Engineer: What are we looking at, and how does the starting design sit?

Analyst: The target is a bacterial carboxymuconolactone decarboxylase family protein, possibly just one domain of it. The binder is an 82-residue helical minibinder. The structures here are models, and every effect on binding is a prediction drawn from them, not a measurement.

Engineer: Here are the two starting sequences.
Target: MTPAAPGRPDQPLQVGGGRTSIGDVAPKLAELTDDVLFADVWNREGLAARDRSLITVAALVAGGDAQQLRFHLGRAVENGVEPSELIEAITHLAFYTGWPKAMTAIGVAREVLADDER
Starting binder: GPFEFYDYLMAGPQDARVALRVIAKFFSPEEIEEFVREMKRRASREEIENVARRVEEFKDKFSEKLRRRLEYLLRLLREALA

Modelled complex:
């Protein structure tokens, strides 16, 4: 019998980087980010990851957070939202978040969703 | 700032891939340098090694333009580990 299990997956425990990025200033927020948001809420069955991505994008469009929107538009695609659906979502949101925020979001979406030609 | 995506790089592989694409597509070389300087100040050696491994794993899945930018990031991470 081998003392060690060869071939064990080299997967670190999923702990987001919140503690490293903001733990010195906001330790509770870092804990909530890593242990609750990433490790729990996103994985809960009550709402599919696709739908969670859509509402996350909506909140970022409404808040005008272009930097975070760049990440979350990409994540939404990885969670099964079609690029055309994201454009429709922003179009819809123009009537609820205000036209300038929707136009900013379209600009971000154009860049993020563009084909990265090889 | 550029370090705000660190959390996503340390999340699961899917989020790491998305974050690397954002870095490659939107960060200037100067922002990549700042990102690595912040890692040297804040992250453990193991964390830097993990990020470098993820860059190595994913860089060849991107276009040549984005891959070249990620190769720059990888070189700086390896220098930080030396």
């Amino acid at each position: 019998m081998t003392p060690a299990a060869p071939g064990r997956p080299d997967q670190p425990l999923q702990v987001g980087g919140g503690r490293t990025s903001i733990g010195d200033v906001a330790p509770k927020l870092a804990e909530l980010t890593d242990d609750v948001l990433f490790a729990d809420v996103w994985n809960r069955e009550g709402l599919a990851a696709r739908d969670r991505s859509l509402i996350t994008v909506a909140a970022l469009v409404a808040g005008g957070d272009a930097q975070q929107l760049r990440f979350h538009l990409g994540r939404a695609v990885e969670n099964g939202v079609e690029p055309s659906e994201l454009i429709e979502a922003i179009t819809h949101l123009a009537f609820y978040t205000g036209w300038p925020k929707a136009m900013t979001a379209i600009g971000v979406a154009r860049e993020v969703l563009a084909d990265d030609e090889r | 700032g550029p370090f705000e995506f660190y959390d996503y790089l340390m999340a699961g592989p899917q989020d790491a891939r998305v974050a690397l694409r954002v870095i490659a597509k939107f960060f200037s070389p100067e922002e990549i340098e700042e990102f690595v300087r912040e890692m040297k100040r804040r992250a453990s050696r193991e964390e830097i090694e993990n990020v470098a491994r993820r860059v190595e794993e994913f860089k060849d899945k991107f276009s040549e333009k984005l891959r070249r930018r990620l190769e720059y990031l990888l070189r700086l991470l390896r220098e930080a580990l030396a």

Analyst: Binder helix 1 lies along the target's glycine-rich stretch, Gly16 to Gly18, and reaches Phe38, Gln67, Gln68 and Phe71. Binder helix 2 carries the charged contacts: Asp15 pairs with target Arg75, Arg17 with Glu78, and Arg21 and Lys25 both with Asp116. Between them, binder Val18, Ala19, Val22 and Phe26 cover a greasier strip around target Phe71, Arg70 and Val112. Helices 3 to 5 add only a few contacts.

Engineer: The first round changes helix 1: aspartate 7 to phenylalanine. What happens?

Analyst: Predicted binding is essentially unchanged, so the starting design remains the incumbent. Asp7 touches target Gly17 and hydrogen-bonds to Ser21 and the backbone of Gly18. Phe7 gives up those hydrogen bonds and packs against Gly17, Gly18 and Thr33. Perhaps the added nonpolar contact roughly offsets the lost polar ones.

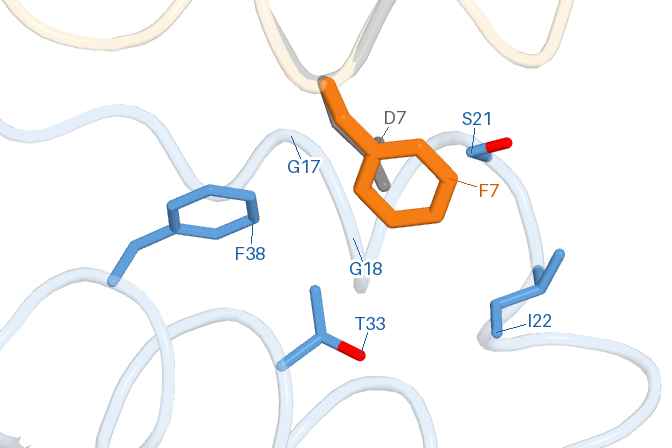
Aspartate 7 to phenylalanine, with the old side chain in gray, the new one in orange and target residues including Gly17, Gly18, Ser21 and Thr33 in blue. Throughout, dashed lines are the polar contacts of just the one model drawn; the discussion ignores those that don't recur across predictions.

Engineer: Next come two substitutions together: tyrosine 8 to phenylalanine in helix 1 and lysine 25 to threonine in helix 2.

Analyst: Predicted binding is sharply reduced, and the incumbent stays. Tyr8 packs on target Phe38, Gln68 and Phe71 while hydrogen-bonding to Gln68 and His72; phenylalanine has no hydroxyl to keep those bonds. Lys25 pairs with Asp116, which threonine, being uncharged, cannot do. The pair can't be separated here, and the model no longer places the binder reliably.

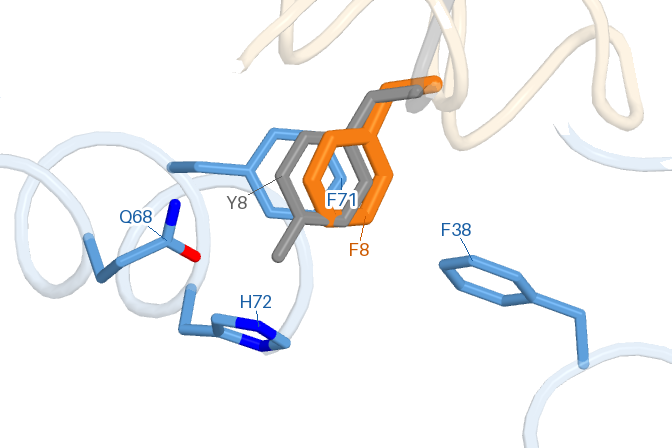
Tyrosine 8 to phenylalanine, laid onto the earlier design's pose, near target Phe38, Gln68, Phe71 and His72.

Engineer: Now a single substitution in the middle of helix 2: arginine 21 to histidine.

Analyst: This one is predicted to weaken binding, plainly though not drastically, and it is not kept. Arg21 forms a salt bridge with target Asp116 and hydrogen-bonds to the backbone of Val112 and Ala114. Histidine is shorter and often uncharged, so it probably can't replace that set. Its own contacts can't be read with confidence.

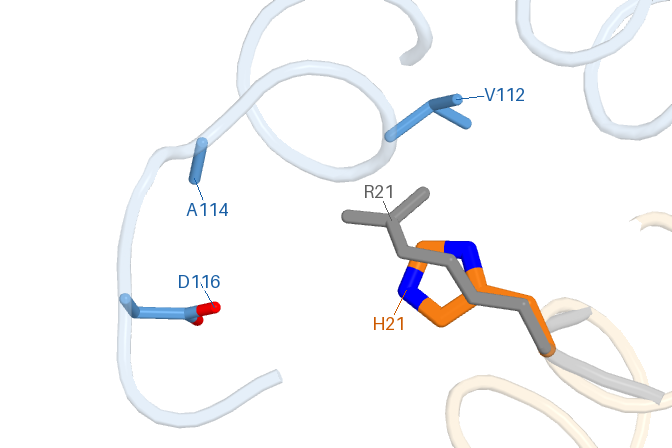
Arginine 21 to histidine, near target Val112, Ala114 and Asp116.

Engineer: Tyrosine 8 and lysine 25 change together again, this time to glutamate and tyrosine.

Analyst: The pair is predicted to weaken binding by a large margin, leaving the incumbent in place. Glutamate lacks the aromatic ring that Tyr8 lays against target Phe38 and Phe71, and Tyr25 lacks the positive charge that faces Asp116. Either loss could matter; the round doesn't say which dominates.

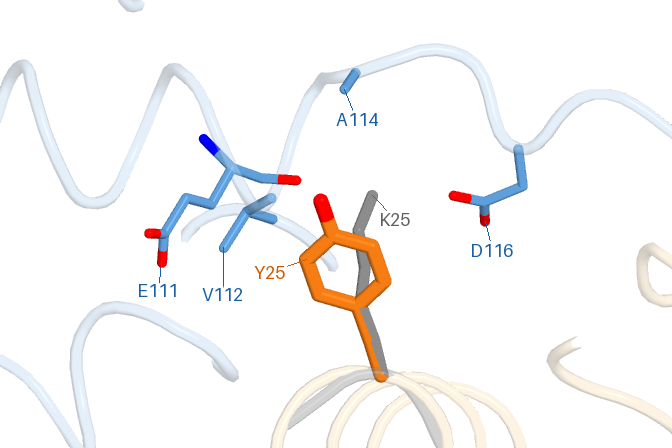
Lysine 25 to tyrosine, laid onto the earlier design's pose, near target Glu111, Val112, Ala114 and Asp116.

Engineer: Three at once now: glycine 1 to leucine in the leading loop, aspartate 15 to glutamine near the start of helix 2, and lysine 25 to tyrosine again.

Analyst: Again a large predicted loss, and none of the three is carried forward. Gly1 has only a marginal contact with target Gln67. The other two each remove a charge from a salt bridge, Asp15 with Arg75 and Lys25 with Asp116, which is the likelier source of trouble. Their shares remain unknown.

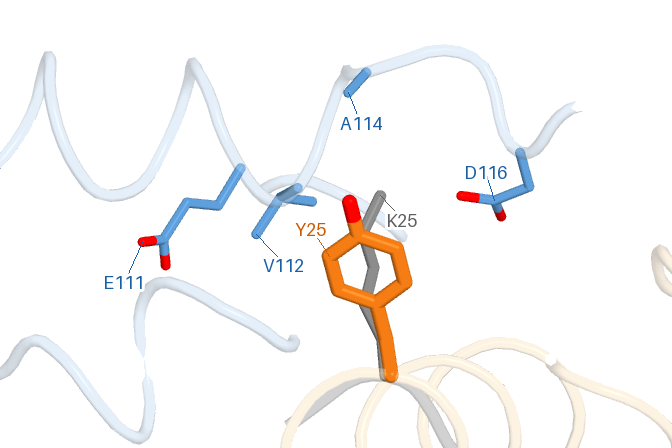
Lysine 25 to tyrosine, laid onto the earlier design's pose, near target Glu111, Val112, Ala114 and Asp116.

Engineer: Two substitutions follow: phenylalanine 5 to tyrosine in helix 1 and glutamine 14 to arginine at the start of helix 2.

Analyst: Predicted binding is improved, and this double variant becomes the incumbent. Tyr5 keeps the packing on target Gln67 and Phe71, and its side chain adds hydrogen bonds to the backbone of both. Arg14, by contrast, loses Gln14's contacts with Glu78 and only grazes Asn79, while binder Arg17 drops its salt bridge with Glu78. The new tyrosine bonds are a plausible reason for the gain, but the two edits were never tested apart.

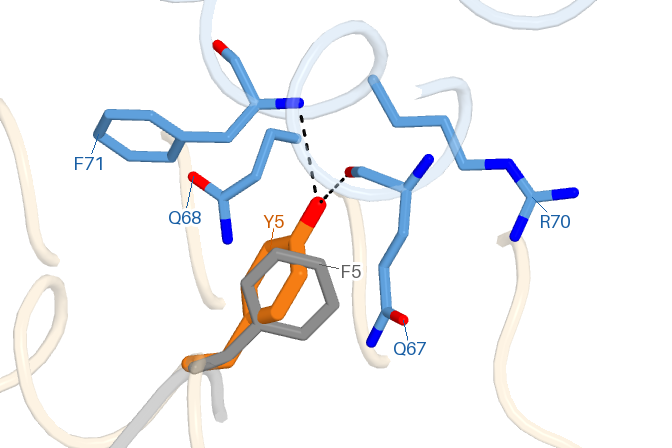
Phenylalanine 5 to tyrosine, near target Gln67, Gln68, Arg70 and Phe71.

Engineer: From that incumbent, methionine 10 at the end of helix 1 goes to asparagine, and alanine 43 in a loop goes to glutamine.

Analyst: Predicted binding falls steeply, so both are dropped. Met10 packs on target Gly16 and Gly17, with a backbone-to-backbone hydrogen bond to Gly16; Ala43 is only marginally near Thr20. Asparagine is smaller and more polar than methionine, so it may cover the glycines poorly, though glutamine 43 can't be ruled out as a contributor.

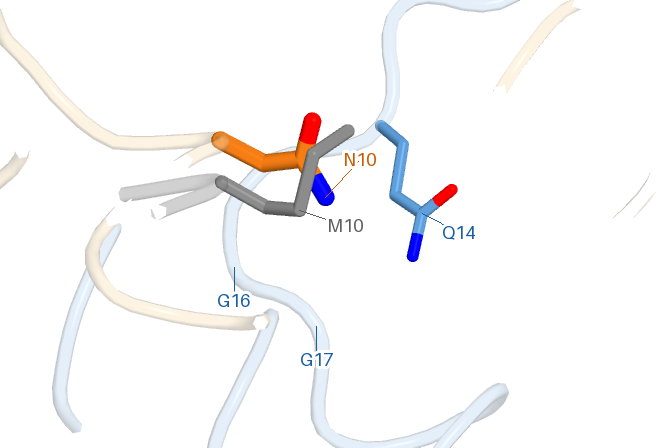
Methionine 10 to asparagine, laid onto the earlier design's pose, near target Gln14, Gly16 and Gly17.

Engineer: Lysine 25 comes up by itself this time, to methionine.

Analyst: Alone, it is still predicted to weaken binding greatly, and the incumbent holds. Lys25 makes a salt bridge with target Asp116 and hydrogen bonds to the backbone of Glu111 and Ala114. Methionine is of similar length but has no charge, which suggests that the charge, more than the reach, is what counts here.

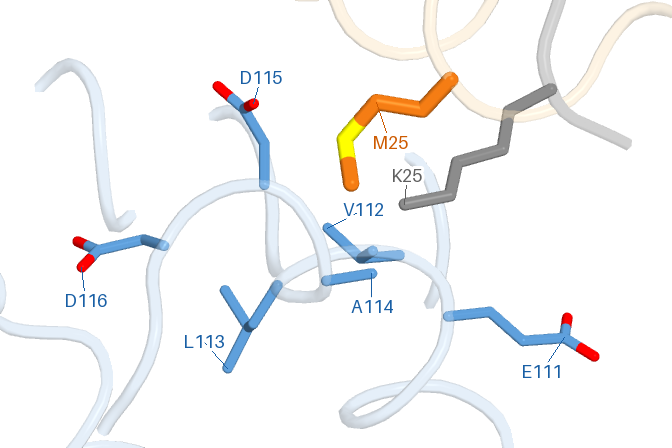
Lysine 25 to methionine, near target residues Glu111 to Asp116.

Engineer: Back to helix 1, where tyrosine 5 goes to valine.

Analyst: A large predicted loss; Tyr5 stays. It packs on target Gln67 and Phe71 and hydrogen-bonds to the backbone of both. Valine is small, with neither ring nor hydroxyl, so it likely forfeits most of that. The model loses confidence in the pose.

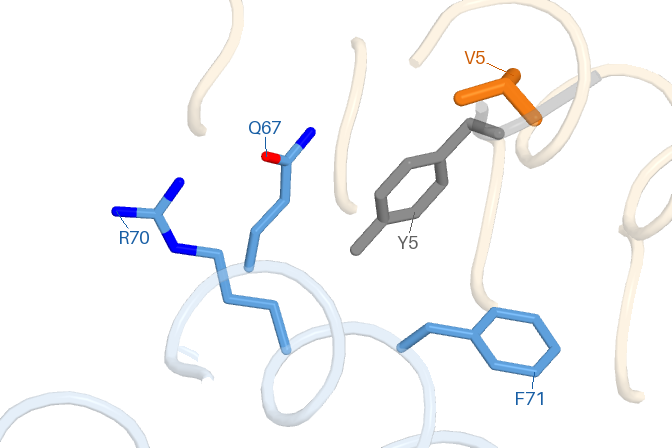
Tyrosine 5 to valine, laid onto the earlier design's pose, near target Gln67, Arg70 and Phe71.

Engineer: Position 7 returns, with aspartate 7 to proline.

Analyst: This is predicted to strengthen binding, and it joins the incumbent. The aspartate's hydrogen bonds to target Ser21 and the Gly18 backbone disappear, as does a backbone-to-backbone bond with Gly17. In exchange, Pro7 packs on Gly17, Gly18, Ser21 and Phe38. A compact nonpolar side chain seems to suit this surface, even though Tyr5 also loses its bond to the Phe71 backbone.

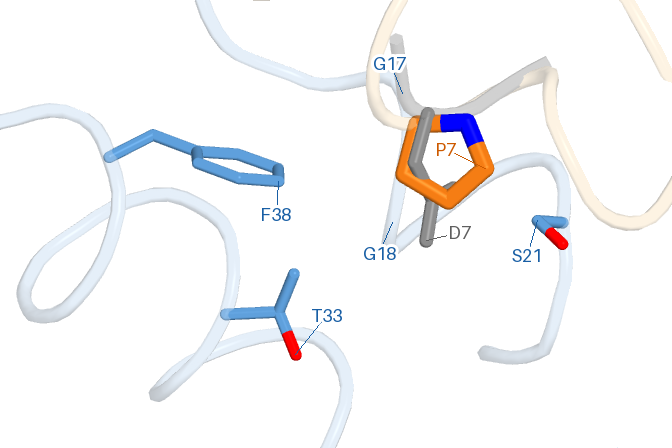
Aspartate 7 to proline, near target Gly17, Gly18, Ser21, Thr33 and Phe38.

Engineer: A triple next: proline 7 to threonine, lysine 25 to arginine, and arginine 42 to threonine in helix 3.

Analyst: Predicted binding is much reduced, and all three are set aside. Pro7 supplies the packing just described, Lys25 pairs with target Asp116, and Arg42 pairs with Asp24 while bonding to the Ser21 backbone. Threonine 42 loses a positive charge, whereas arginine 25 keeps one, so the change at 25 is harder to blame on charge. The round can't assign the loss.

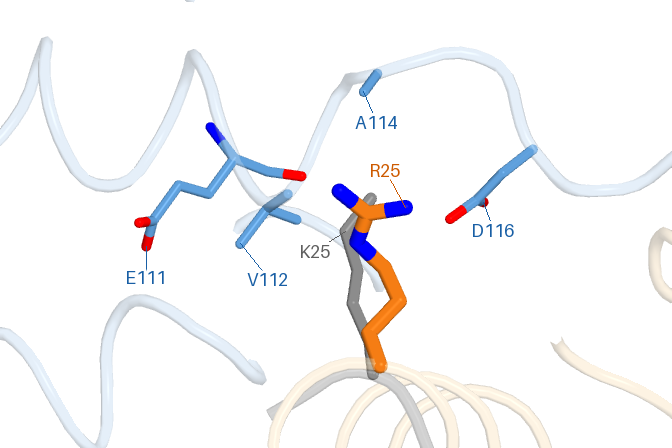
Lysine 25 to arginine, laid onto the earlier design's pose, near target Glu111, Val112, Ala114 and Asp116.

Engineer: Two arginines in helix 2, 14 and 17, both become asparagine.

Analyst: Predicted binding is about the same, and the incumbent keeps its arginines. Arg14 only skims target Glu78 and Asn79, and Asn14 does little more. Arg17 has a salt bridge with Glu78 that Asn17 cannot make, yet the prediction hardly moves. That charge pair may contribute little, and Lys25 also picks up a hydrogen bond to the Val112 backbone.

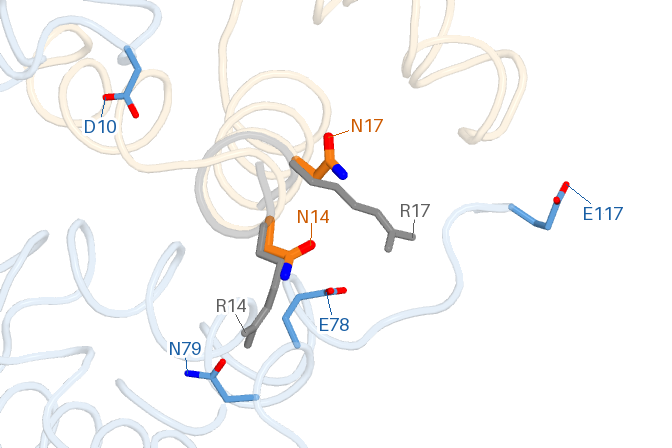
Arginines 14 and 17 to asparagine, near target Asp10, Glu78, Asn79 and Glu117.

Engineer: Glutamate 4, near the start of helix 1, goes to arginine.

Analyst: Predicted binding drops heavily, and the substitution is rejected. Glu4 merely packs on target Gln67, so its contacts don't account for so large an effect. A longer side chain of opposite charge may simply fit badly there.

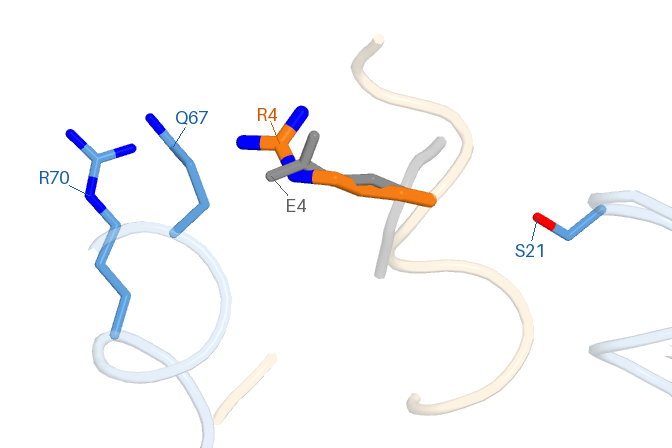
Glutamate 4 to arginine, laid onto the earlier design's pose, near target Ser21, Gln67 and Arg70.

Engineer: The same position changes again, glutamate 4 to glutamine, alongside alanine 11 to serine in a loop and phenylalanine 58 to histidine in helix 4.

Analyst: Together they are predicted to strengthen binding, and all three enter the incumbent. Gln4 still packs on target Gln67 and now hydrogen-bonds to it as well. Ser11 keeps Ala11's packing on Phe38, and position 58 has no steady target contact either way. The new bond is a reasonable candidate for the gain, but nothing isolates it.

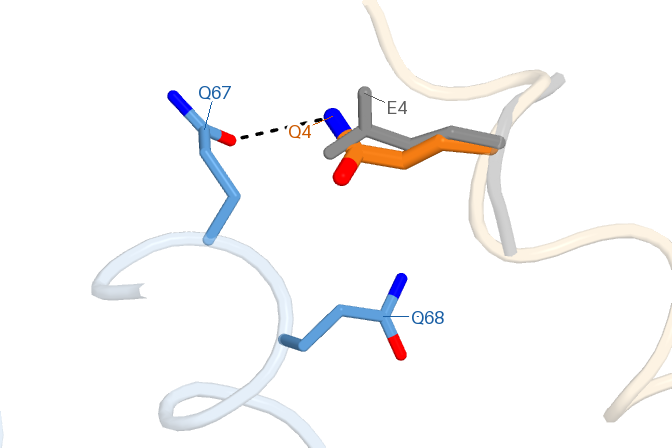
Glutamate 4 to glutamine, near target Gln67 and Gln68.

Engineer: Aspartate 15 is next, alone, to tyrosine.

Analyst: Predicted binding is strongly reduced, so Asp15 remains. Here the new pose is readable: Tyr15 packs on target Arg75, Glu78 and Asn79 and hydrogen-bonds to Asn79, but the salt bridge with Arg75 and the packing on Phe71 are gone. The added contacts evidently don't compensate, perhaps because Arg75 is left without its charge partner.

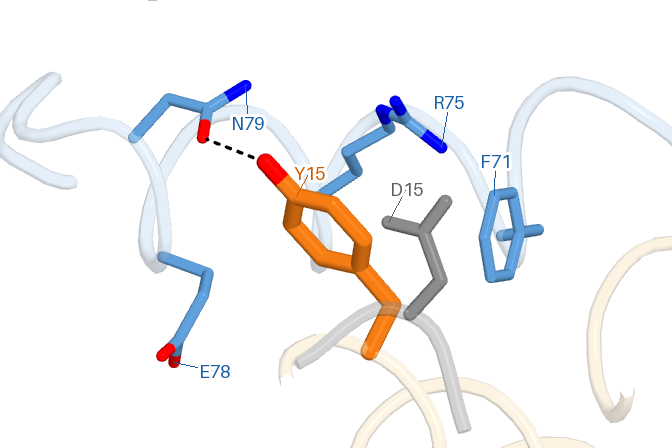
Aspartate 15 to tyrosine, near target Phe71, Arg75, Glu78 and Asn79.

Engineer: Now a residue in helix 5, leucine 77 to alanine.

Analyst: Predicted binding is improved, and alanine 77 is carried forward. Neither side chain has a steady contact with the target. Binder Val22 gains packing on Phe71, but how that connects to position 77 is unclear; the contacts don't explain this result.

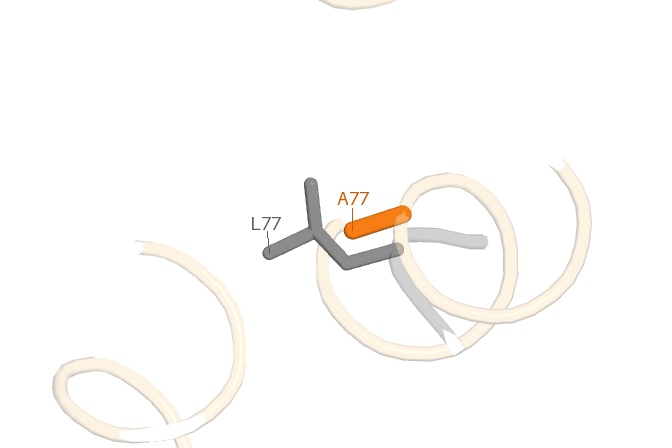
Leucine 77 to alanine, with no target residue close enough to be drawn.

Engineer: Last, tyrosine 6 to asparagine in helix 1, with leucine 66 to tyrosine in helix 5.

Analyst: The pair is predicted to weaken binding severely, and the incumbent stands. Tyr6 packs on target Gly17 and Thr20, and Leu66 on Asp116. Asparagine loses the aromatic ring, which may uncover the glycine stretch, but the share due to position 66 is unknown.

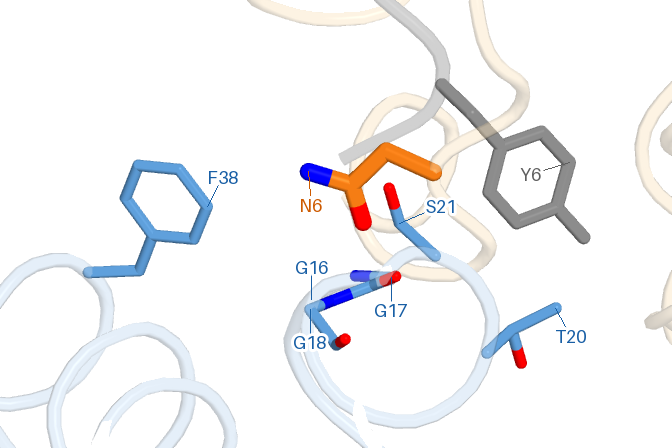
Tyrosine 6 to asparagine, laid onto the earlier design's pose, near target Gly16, Gly17, Gly18, Thr20, Ser21 and Phe38.

Engineer: So which design finishes best?

Analyst: The one with Gln4, Tyr5, Pro7, Ser11, Arg14, His58 and Ala77. It is predicted to bind far better than the starting design.
Final binder: GPFQYYPYLMSGPRDARVALRVIAKFFSPEEIEEFVREMKRRASREEIENVARRVEEHKDKFSEKLRRRLEYLLRLAREALA

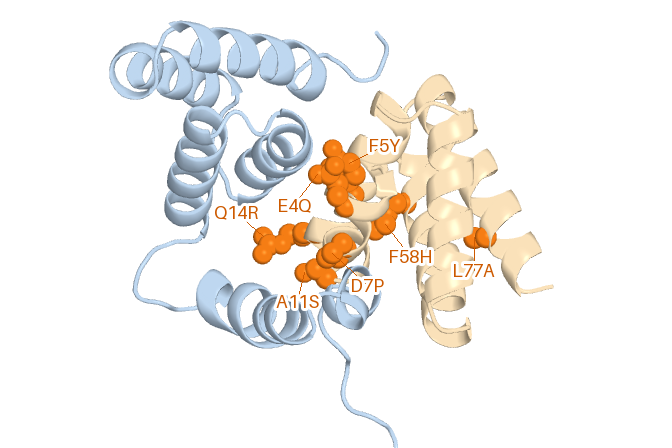
The whole final complex, with the target pale blue, the binder pale orange and the side chains that differ from the start shown as orange spheres.

Engineer: What does this target want from a binder?

Analyst: The predictions favor a snug, largely nonpolar and aromatic helix 1 against the glycine stretch and Phe71. Tyrosine suits position 5, where valine alone is costly. At 7, proline is favored over aspartate, and phenylalanine does no better than aspartate. Position 4 appears to accept glutamine but not arginine. Tyr6, Tyr8 and Met10 look worth keeping, although they were only changed in company.

In helix 2, charge matters most. The predictions favor a positive side chain at 21 and 25, facing Asp116: histidine at 21 and methionine at 25 each hurt alone. Arginine at 25 was only seen within a losing triple, so lysine is the safer choice. Position 15 wants aspartate opposite Arg75, and tyrosine there is costly. Not every salt bridge is precious, though: losing the one from Arg17 to Glu78 carried no visible penalty.

What to avoid, then, is removing charge opposite Asp116 or Arg75, or shrinking the aromatic at position 5. And the gain at position 77 is a reminder that residues away from the interface can shift a prediction for reasons the contacts don't show.